# Recognition of a YdhG-like domain by a series of nanobody variants

The nanobody (VHH) in this series covered a surface of a YdhG-like domain-containing protein that combined β-strands with neighbouring loops. The strands presented aromatic and aliphatic side chains among a few polar ones. The loops, including a stretch near the N-terminus, added charged groups and exposed backbone.

Target sequence: METIQLKDPNTPPSDEVLANVLGDSYDAFDELMKTVAEPPYELLAGWNYYKDGKAWLCKVQFKKKTVFWLSVWNQYFKTAFYFTKKTKPGVMELDIDDAIKSEFDQKELTGKLIPLVINVTGKEQLKDLLTIVEYKKRLK

Starting nanobody: QLQLVESGGGLVQAGGSLRLSCTASGSTADMGWFRQGPGKEREFVAYIYWLIGIIYYADSVKGRFTISRDNAKNTLYLQMNSLKSEDTAVYYCAALPGFFASSLVWGKGTRVTVSS

All structures and binding outcomes here were computed, with no affinity measurements behind them. Residues are numbered sequentially along each chain, not by an antibody scheme. Every substitution was in the nanobody, and each mutant was compared with the working design, the best variant up to that point.

## 1. Y56S

The nanobody's Tyr56 lay against Gly111, Lys112 and Leu113 in a target loop. With serine in its place, predicted binding was improved, and the mutant became the working design. Ser56 made a hydrogen bond to the backbone of Lys112, which may have compensated for the surface lost with the ring.

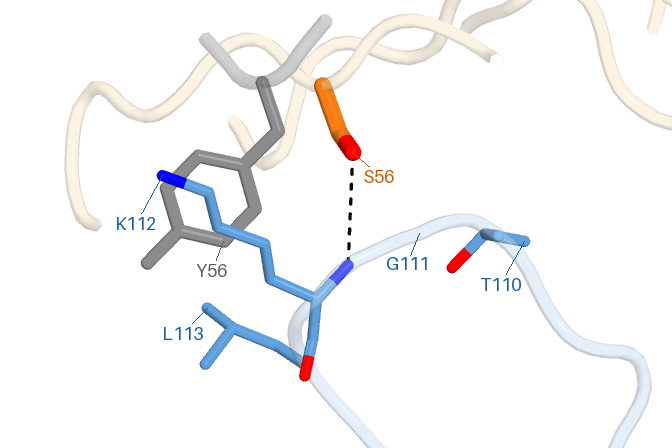
Y56S, with the old side chain in gray, the new one in orange and target residues Thr110 to Leu113 in blue. Each close-up shows one of several predicted models, with close polar atoms joined by dashes; the text follows the consensus of the predictions, so the two can differ.

## 2. W50R

Arginine replaced Trp50, which had rested against the target's Asp52 and hydrogen-bonded to it. The result was a predicted gain, and the substitution was kept. Arg50 maintained the contact and formed a salt bridge with Asp52. The charges were complementary, but relief from a bulky, rigid ring beside a polar loop could also have explained the gain.

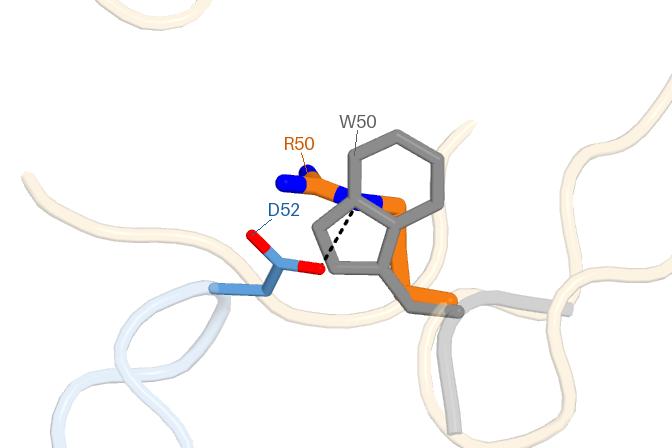
W50R beside the target's Asp52.

## 3. Y47Q

Tyr47, which leaned on the target's Thr110, was changed to glutamine. Computed binding went down sharply, so tyrosine stayed. Gln47 only grazed Thr110 and Gly111, suggesting that a flexible amide could not support this loop as a broad ring did.

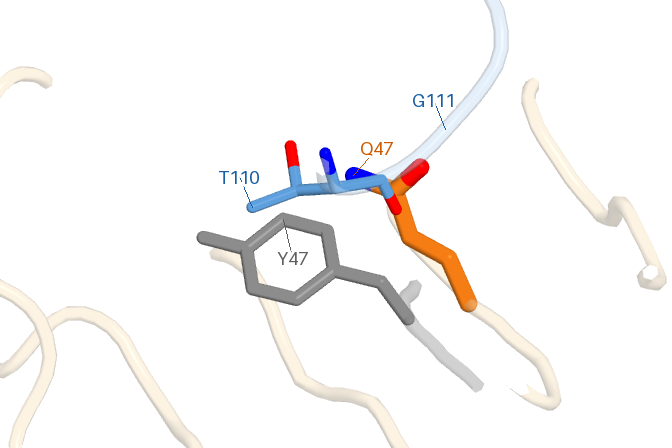
Y47Q with target residues Thr110 and Gly111.

## 4. G98A

Gly98, in the nanobody's third hypervariable loop, had only marginal contact with the target's Ile4 and Trp73. The alanine mutant came out ahead in the prediction and was carried forward. Its methyl group settled against Ile4, probably filling a small hydrophobic gap, and alanine may also have restrained the loop.

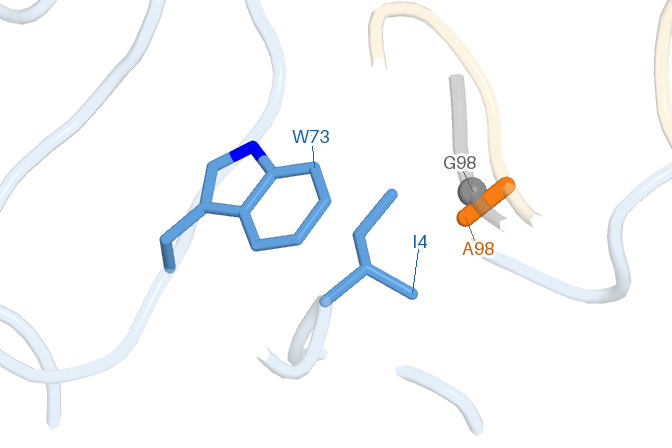
G98A near the target's Ile4 and Trp73.

## 5. A29D

Aspartate was substituted for Ala29, which just brushed the target's Gly53. Predicted binding was reduced, and the mutant was set aside. Asp29 found no stable partner, while the nanobody's Phe99 exchanged contact with target Asp52 for Ile4 and Ala55. An unpaired carboxylate near a loop that already carried an acidic residue may have been unfavourable.

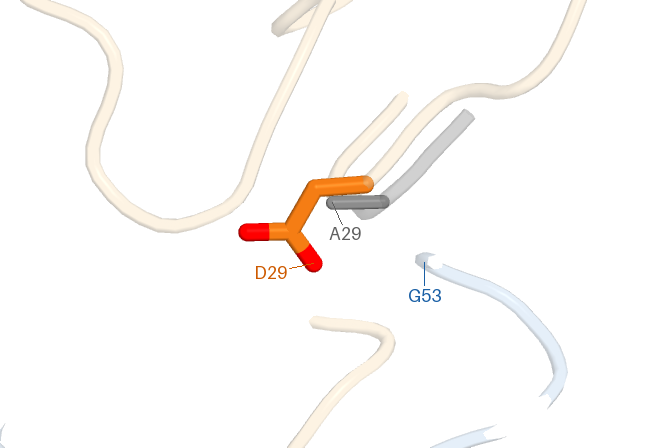
A29D next to the target's Gly53.

## 6. Y47G

This substitution removed the side chain through which Tyr47 touched the target's Thr110. It gave a predicted loss and was not retained. Gly47 made no lasting contact, and the nanobody's Tyr49 lost hydrogen bonds to Thr110 and the Leu113 backbone. Several nanobody aromatics now touched target Leu109, so the ring at position 47 may have helped to keep this loop in register.

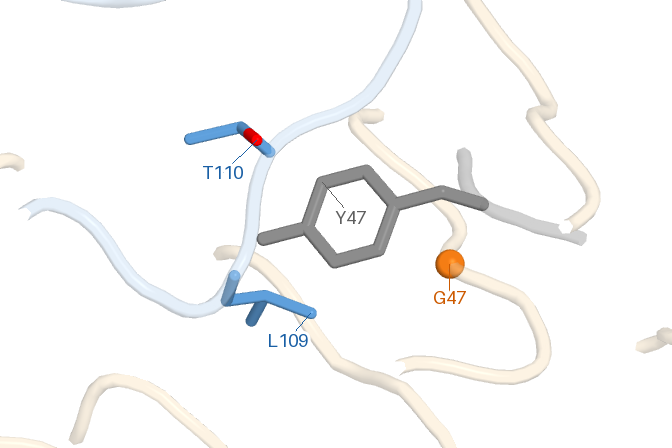
Y47G with target residues Leu109 and Thr110.

## 7. Y49N

Tyr49 touched the target's Leu113 and hydrogen-bonded to Thr110 and the backbone of Lys112 and Leu113. Asparagine left predicted binding essentially unchanged, and the working design kept tyrosine. Asn49 made a hydrogen bond to target Tyr82 instead, while the nanobody's Ser56 lost its bond to Lys112. The new polar link apparently offset those given up.

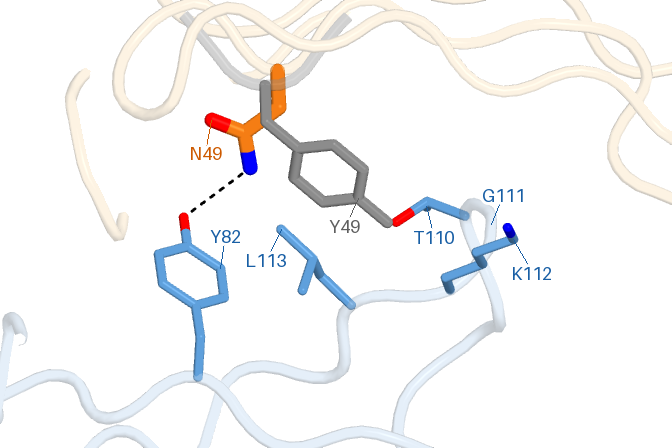
Y49N among the target's Tyr82 and Thr110 to Leu113.

## 8. Y49L/L104I

Tyr49, with its hydrogen bonds to the target's Thr110 loop, became leucine, and Leu104, which had no persistent target contact, became isoleucine. The pair came out far behind in the prediction and was dropped. Leu49 touched target Tyr82 and Leu113 without hydrogen bonding, and Ile104 scarcely reached Leu109. The nanobody's Phe44 and Tyr47 lost contact with Thr110, and its Arg42 lost a salt bridge to Glu108. The loop seemed to have been disturbed, although the share of each substitution was unresolved.

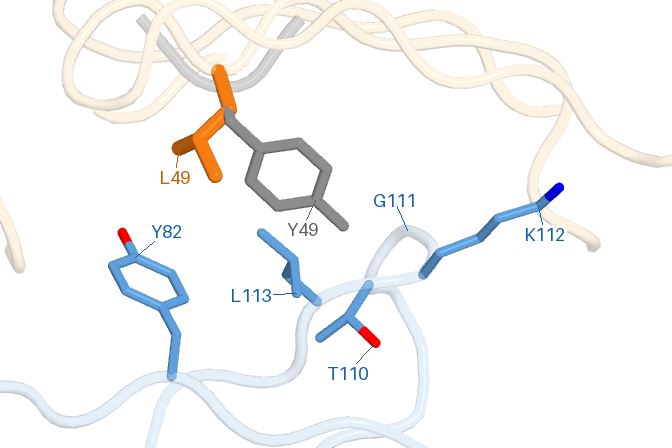
The Y49L substitution with the target's Tyr82 and Thr110 to Leu113.

## 9. S27D/I52E

Acidic residues replaced the nanobody's Ser27, which touched target Lys54, and its Ile52, which touched target Leu113. Together they were expected to enhance affinity, and both entered the working design. Asp27 formed salt bridges with the target's Lys7 and Lys54. Glu52 lay against Tyr82 and Leu113 and hydrogen-bonded to Trp69, while the nanobody's Asp30 gained a hydrogen bond to Tyr82. Pairing with the lysines was a plausible source of the gain, but this mutant did not separate the two changes.

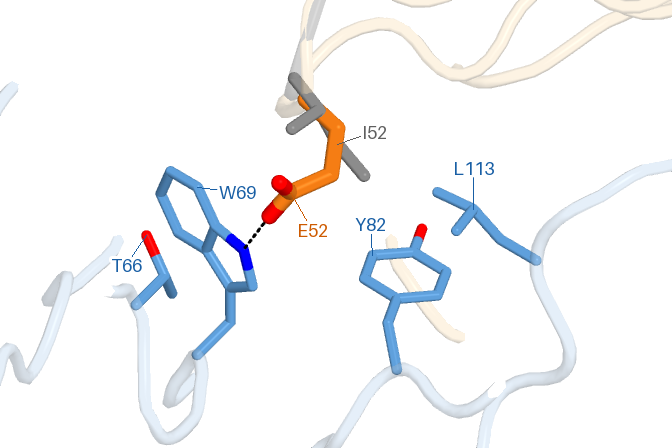
The I52E substitution with target residues Thr66, Trp69, Tyr82 and Leu113.

## 10. A98W/F99L

Ala98, in contact with the target's Ile4 and Trp73, became tryptophan. Phe99, seated against target Tyr50, Asp52, Gly53 and Leu57, became leucine. A large predicted loss followed, and neither was kept. Of those partners, Trp98 retained only Trp73 and Leu99 only Leu57. The nanobody shifted on the target, and its Asp27 lost the salt bridge to Lys7. Crowding at position 98, loss of the ring at 99, or both could have been responsible.

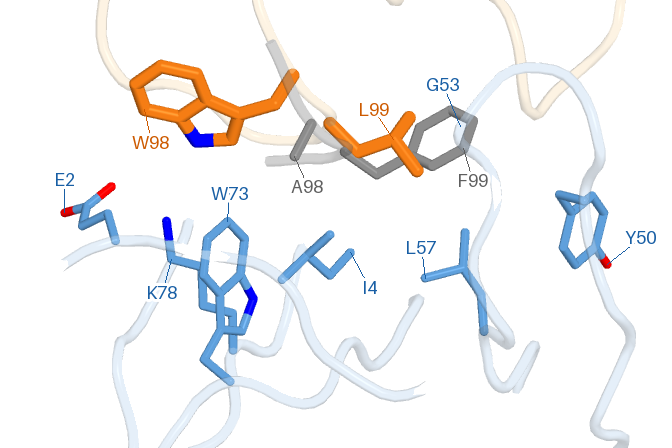
A98W/F99L with target residues including Ile4, Tyr50, Gly53, Leu57 and Trp73.

## 11. S56Y

Ser56, hydrogen-bonded to the backbone of target Lys112, was returned to tyrosine. Computed binding stayed about level, and serine remained. Tyr56 lay against Gly111 and Lys112, and the nanobody's Tyr49 and Ile54 also gained contact with Lys112, though some backbone hydrogen bonds were lost. The earlier advantage of serine thus appeared to depend on the rest of the interface.

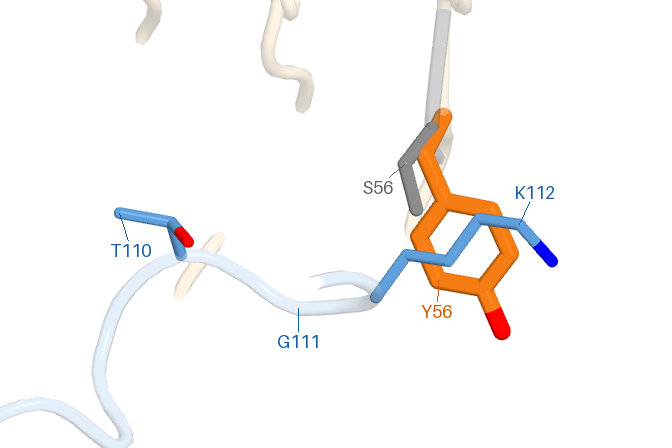
S56Y beside the target's Thr110, Gly111 and Lys112.

## 12. Y47S

Serine took the place of Tyr47, whose ring met the target's Thr110. Predicted binding was greatly reduced, and the working design stood. Ser47 made only glancing contact with Leu109 and Gly111, and the nanobody's Tyr49 and Trp106 no longer rested on Thr110 and Glu108, respectively. With glutamine, glycine and serine all falling behind, the large aromatic side chain seemed to be what mattered.

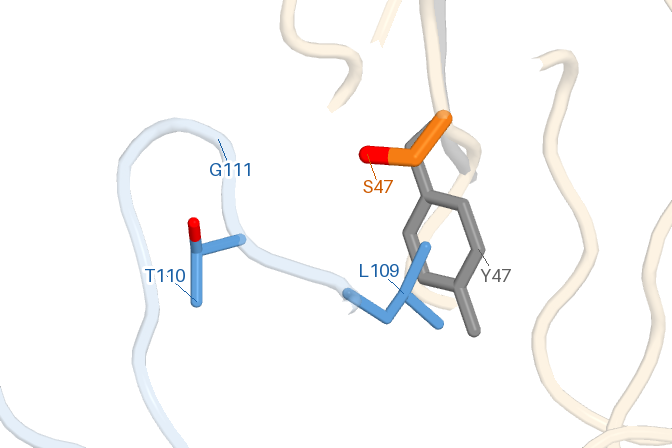
Y47S with target residues Leu109, Thr110 and Gly111.

## 13. Y49M

Tyr49 by now contacted the target's Tyr82, Thr110 and Leu113, with hydrogen bonds to the Thr110 side chain and the loop backbone. Changing it to methionine was expected to reduce affinity, and the change was not adopted. Met49 still reached Tyr82 and Leu113 but made none of those bonds. Hydrophobic contact alone was apparently insufficient here.

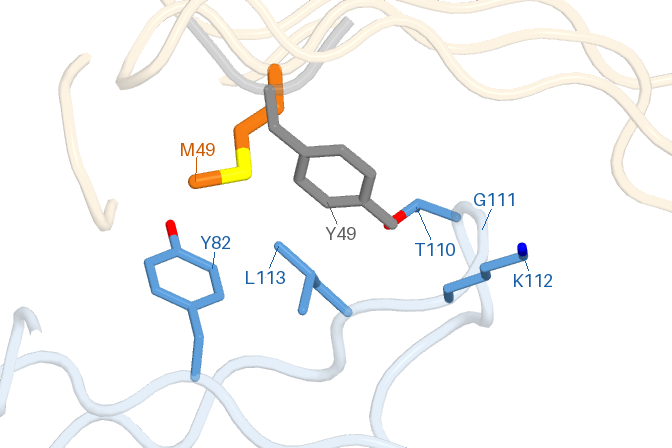
Y49M facing the target's Tyr82 and Thr110 to Leu113.

## 14. E52V

The nanobody's Glu52, which hydrogen-bonded to target Trp69 and touched Tyr82 and Leu113, was replaced by valine. The prediction showed no clear change, so glutamate was retained. Val52 made nonpolar contact with Trp69 and Tyr82. The carboxylate therefore seemed dispensable, which pointed indirectly to Asp27 as the main contributor in S27D/I52E.

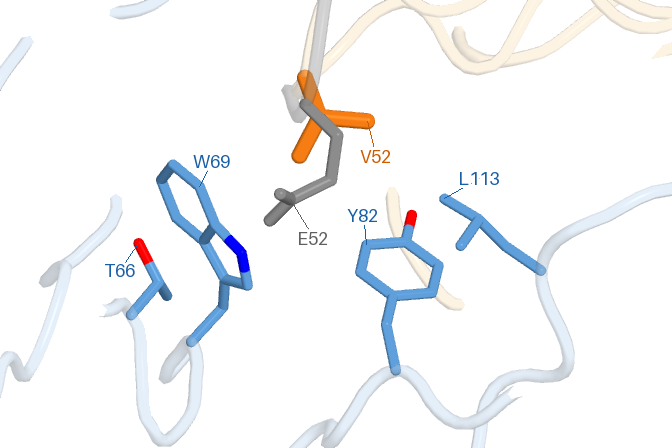
E52V among target residues Thr66, Trp69, Tyr82 and Leu113.

## 15. A98L

Ala98, nestled against the target's Ile4 and Trp73, became leucine. Computed binding went down, and alanine stayed. Leu98 touched only Trp73. The nanobody's Asp27 lost its salt bridge to Lys7, and its Thr28 lost a backbone hydrogen bond to Gly53. Both losses had also accompanied A98W/F99L, suggesting that a large residue here displaced the neighbouring nanobody loop.

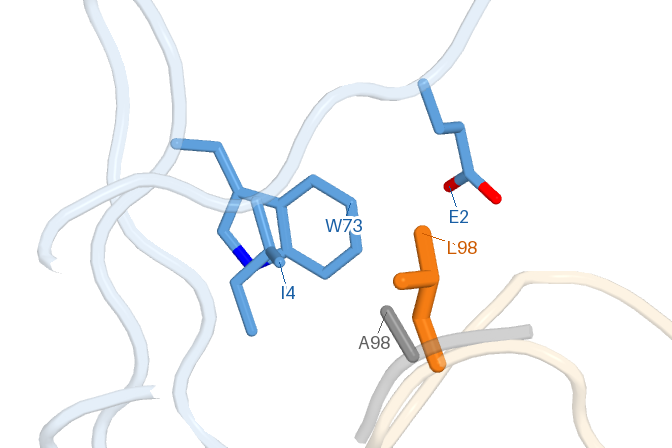
A98L near the target's Glu2, Ile4 and Trp73.

## 16. Y49L

Leucine, this time as a single substitution, replaced Tyr49, which spanned the target's Tyr82 and the Thr110 loop. The mutant came out behind in the prediction and was discarded. Like methionine, Leu49 touched Tyr82 and Leu113 without hydrogen bonding, and the nanobody's Ser56 lost its bond to Lys112. Since only asparagine had matched tyrosine, the position probably needed a hydrogen-bonding side chain.

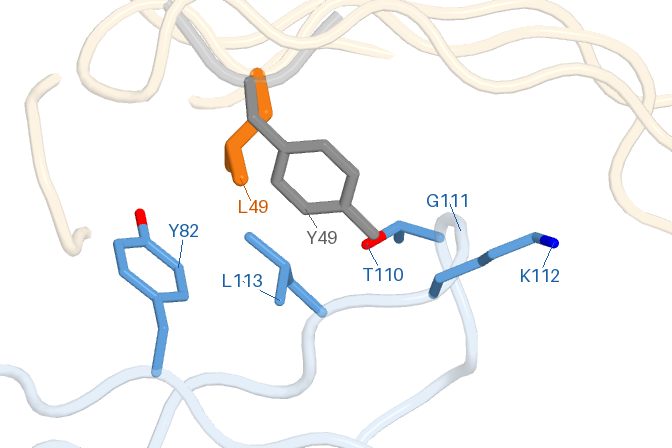
Y49L alongside the target's Tyr82 and Thr110 to Leu113.

## 17. R50V

Arg50, salt-bridged to the target's Asp52, was exchanged for valine. Predicted binding was effectively unchanged, and arginine remained. Val50 still touched Asp52, while the nanobody's Arg69 gained contact with that aspartate and its Asn71 hydrogen-bonded to it. Either these neighbours compensated for the salt bridge, or the gain from W50R had come mostly from removing tryptophan.

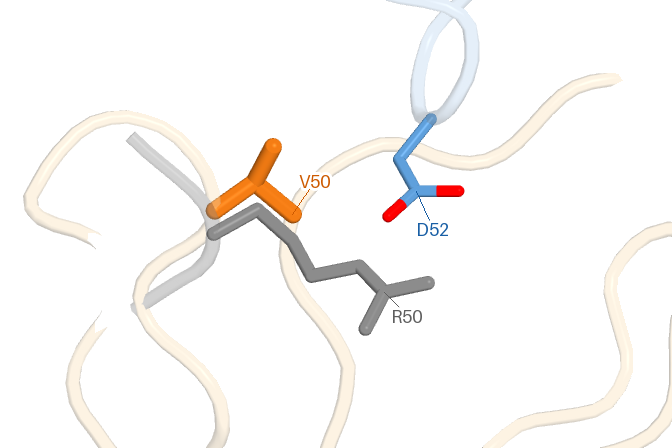
R50V beside the target's Asp52.

## 18. D27G/S102I

Glycine replaced Asp27, the partner of target Lys7 and Lys54, and isoleucine replaced Ser102, which hydrogen-bonded to target Glu2 through both side chain and backbone. The predicted loss was large, and the pair was rejected. Gly27 only skimmed the target's Asp52 and Lys54, and Ile102 its Lys78 and Lys107. Losing both sets of polar interactions probably explained the result, though their separate costs could not be assigned.

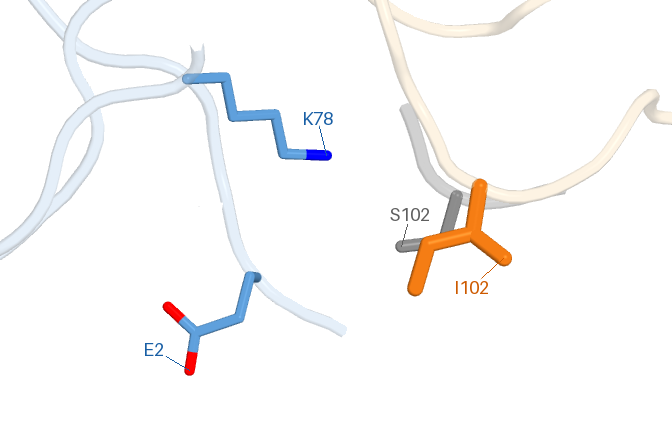
The S102I substitution with target residues Glu2 and Lys78.

## The final design and what the target favoured

The best design overall was mutant 9, which carried S27D/W50R/I52E/Y56S/G98A. Its predicted binding was far better than that of the starting nanobody, and its interface was modelled with confidence.

Final nanobody: QLQLVESGGGLVQAGGSLRLSCTASGDTADMGWFRQGPGKEREFVAYIYRLEGIISYADSVKGRFTISRDNAKNTLYLQMNSLKSEDTAVYYCAALPAFFASSLVWGKGTRVTVSS

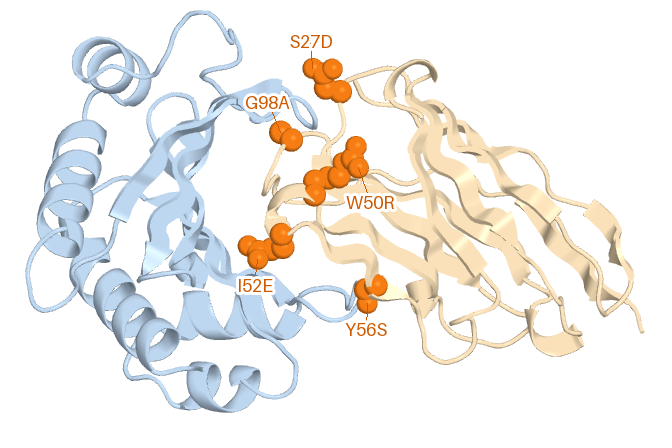
The final complex, with the target in pale blue, the nanobody in pale orange and the side chains that differ from the start as orange spheres.

Along the target loop from Glu108 to Leu113, the predictions favoured tyrosine at nanobody position 47 and a hydrogen-bonding residue, tyrosine or asparagine, at 49. Over the strands, the nanobody's Leu51, Phe99 and Phe100 covered a hydrophobic patch formed by Tyr50, Leu57, Trp69, Ala80, Tyr82 and Val117. None of those three was varied alone, so the case for large nonpolar residues there rested mainly on their modelled contacts.

Alanine was the preferred size at position 98, against the target's Ile4 and Trp73. Aspartate at 27, facing Lys7 and Lys54, also appeared favourable, as perhaps did serine at 102 beside Glu2, although the evidence for both came from double mutants. Other nanobody positions were more permissive in the final background: arginine or valine served at 50, glutamate or valine at 52, and serine or tyrosine at 56.

The predictions argued against small or flexible replacements at 47, purely nonpolar side chains at 49, tryptophan at 50, bulk at 98, aspartate at 29, and removal of the polar groups at 27 and 102 together.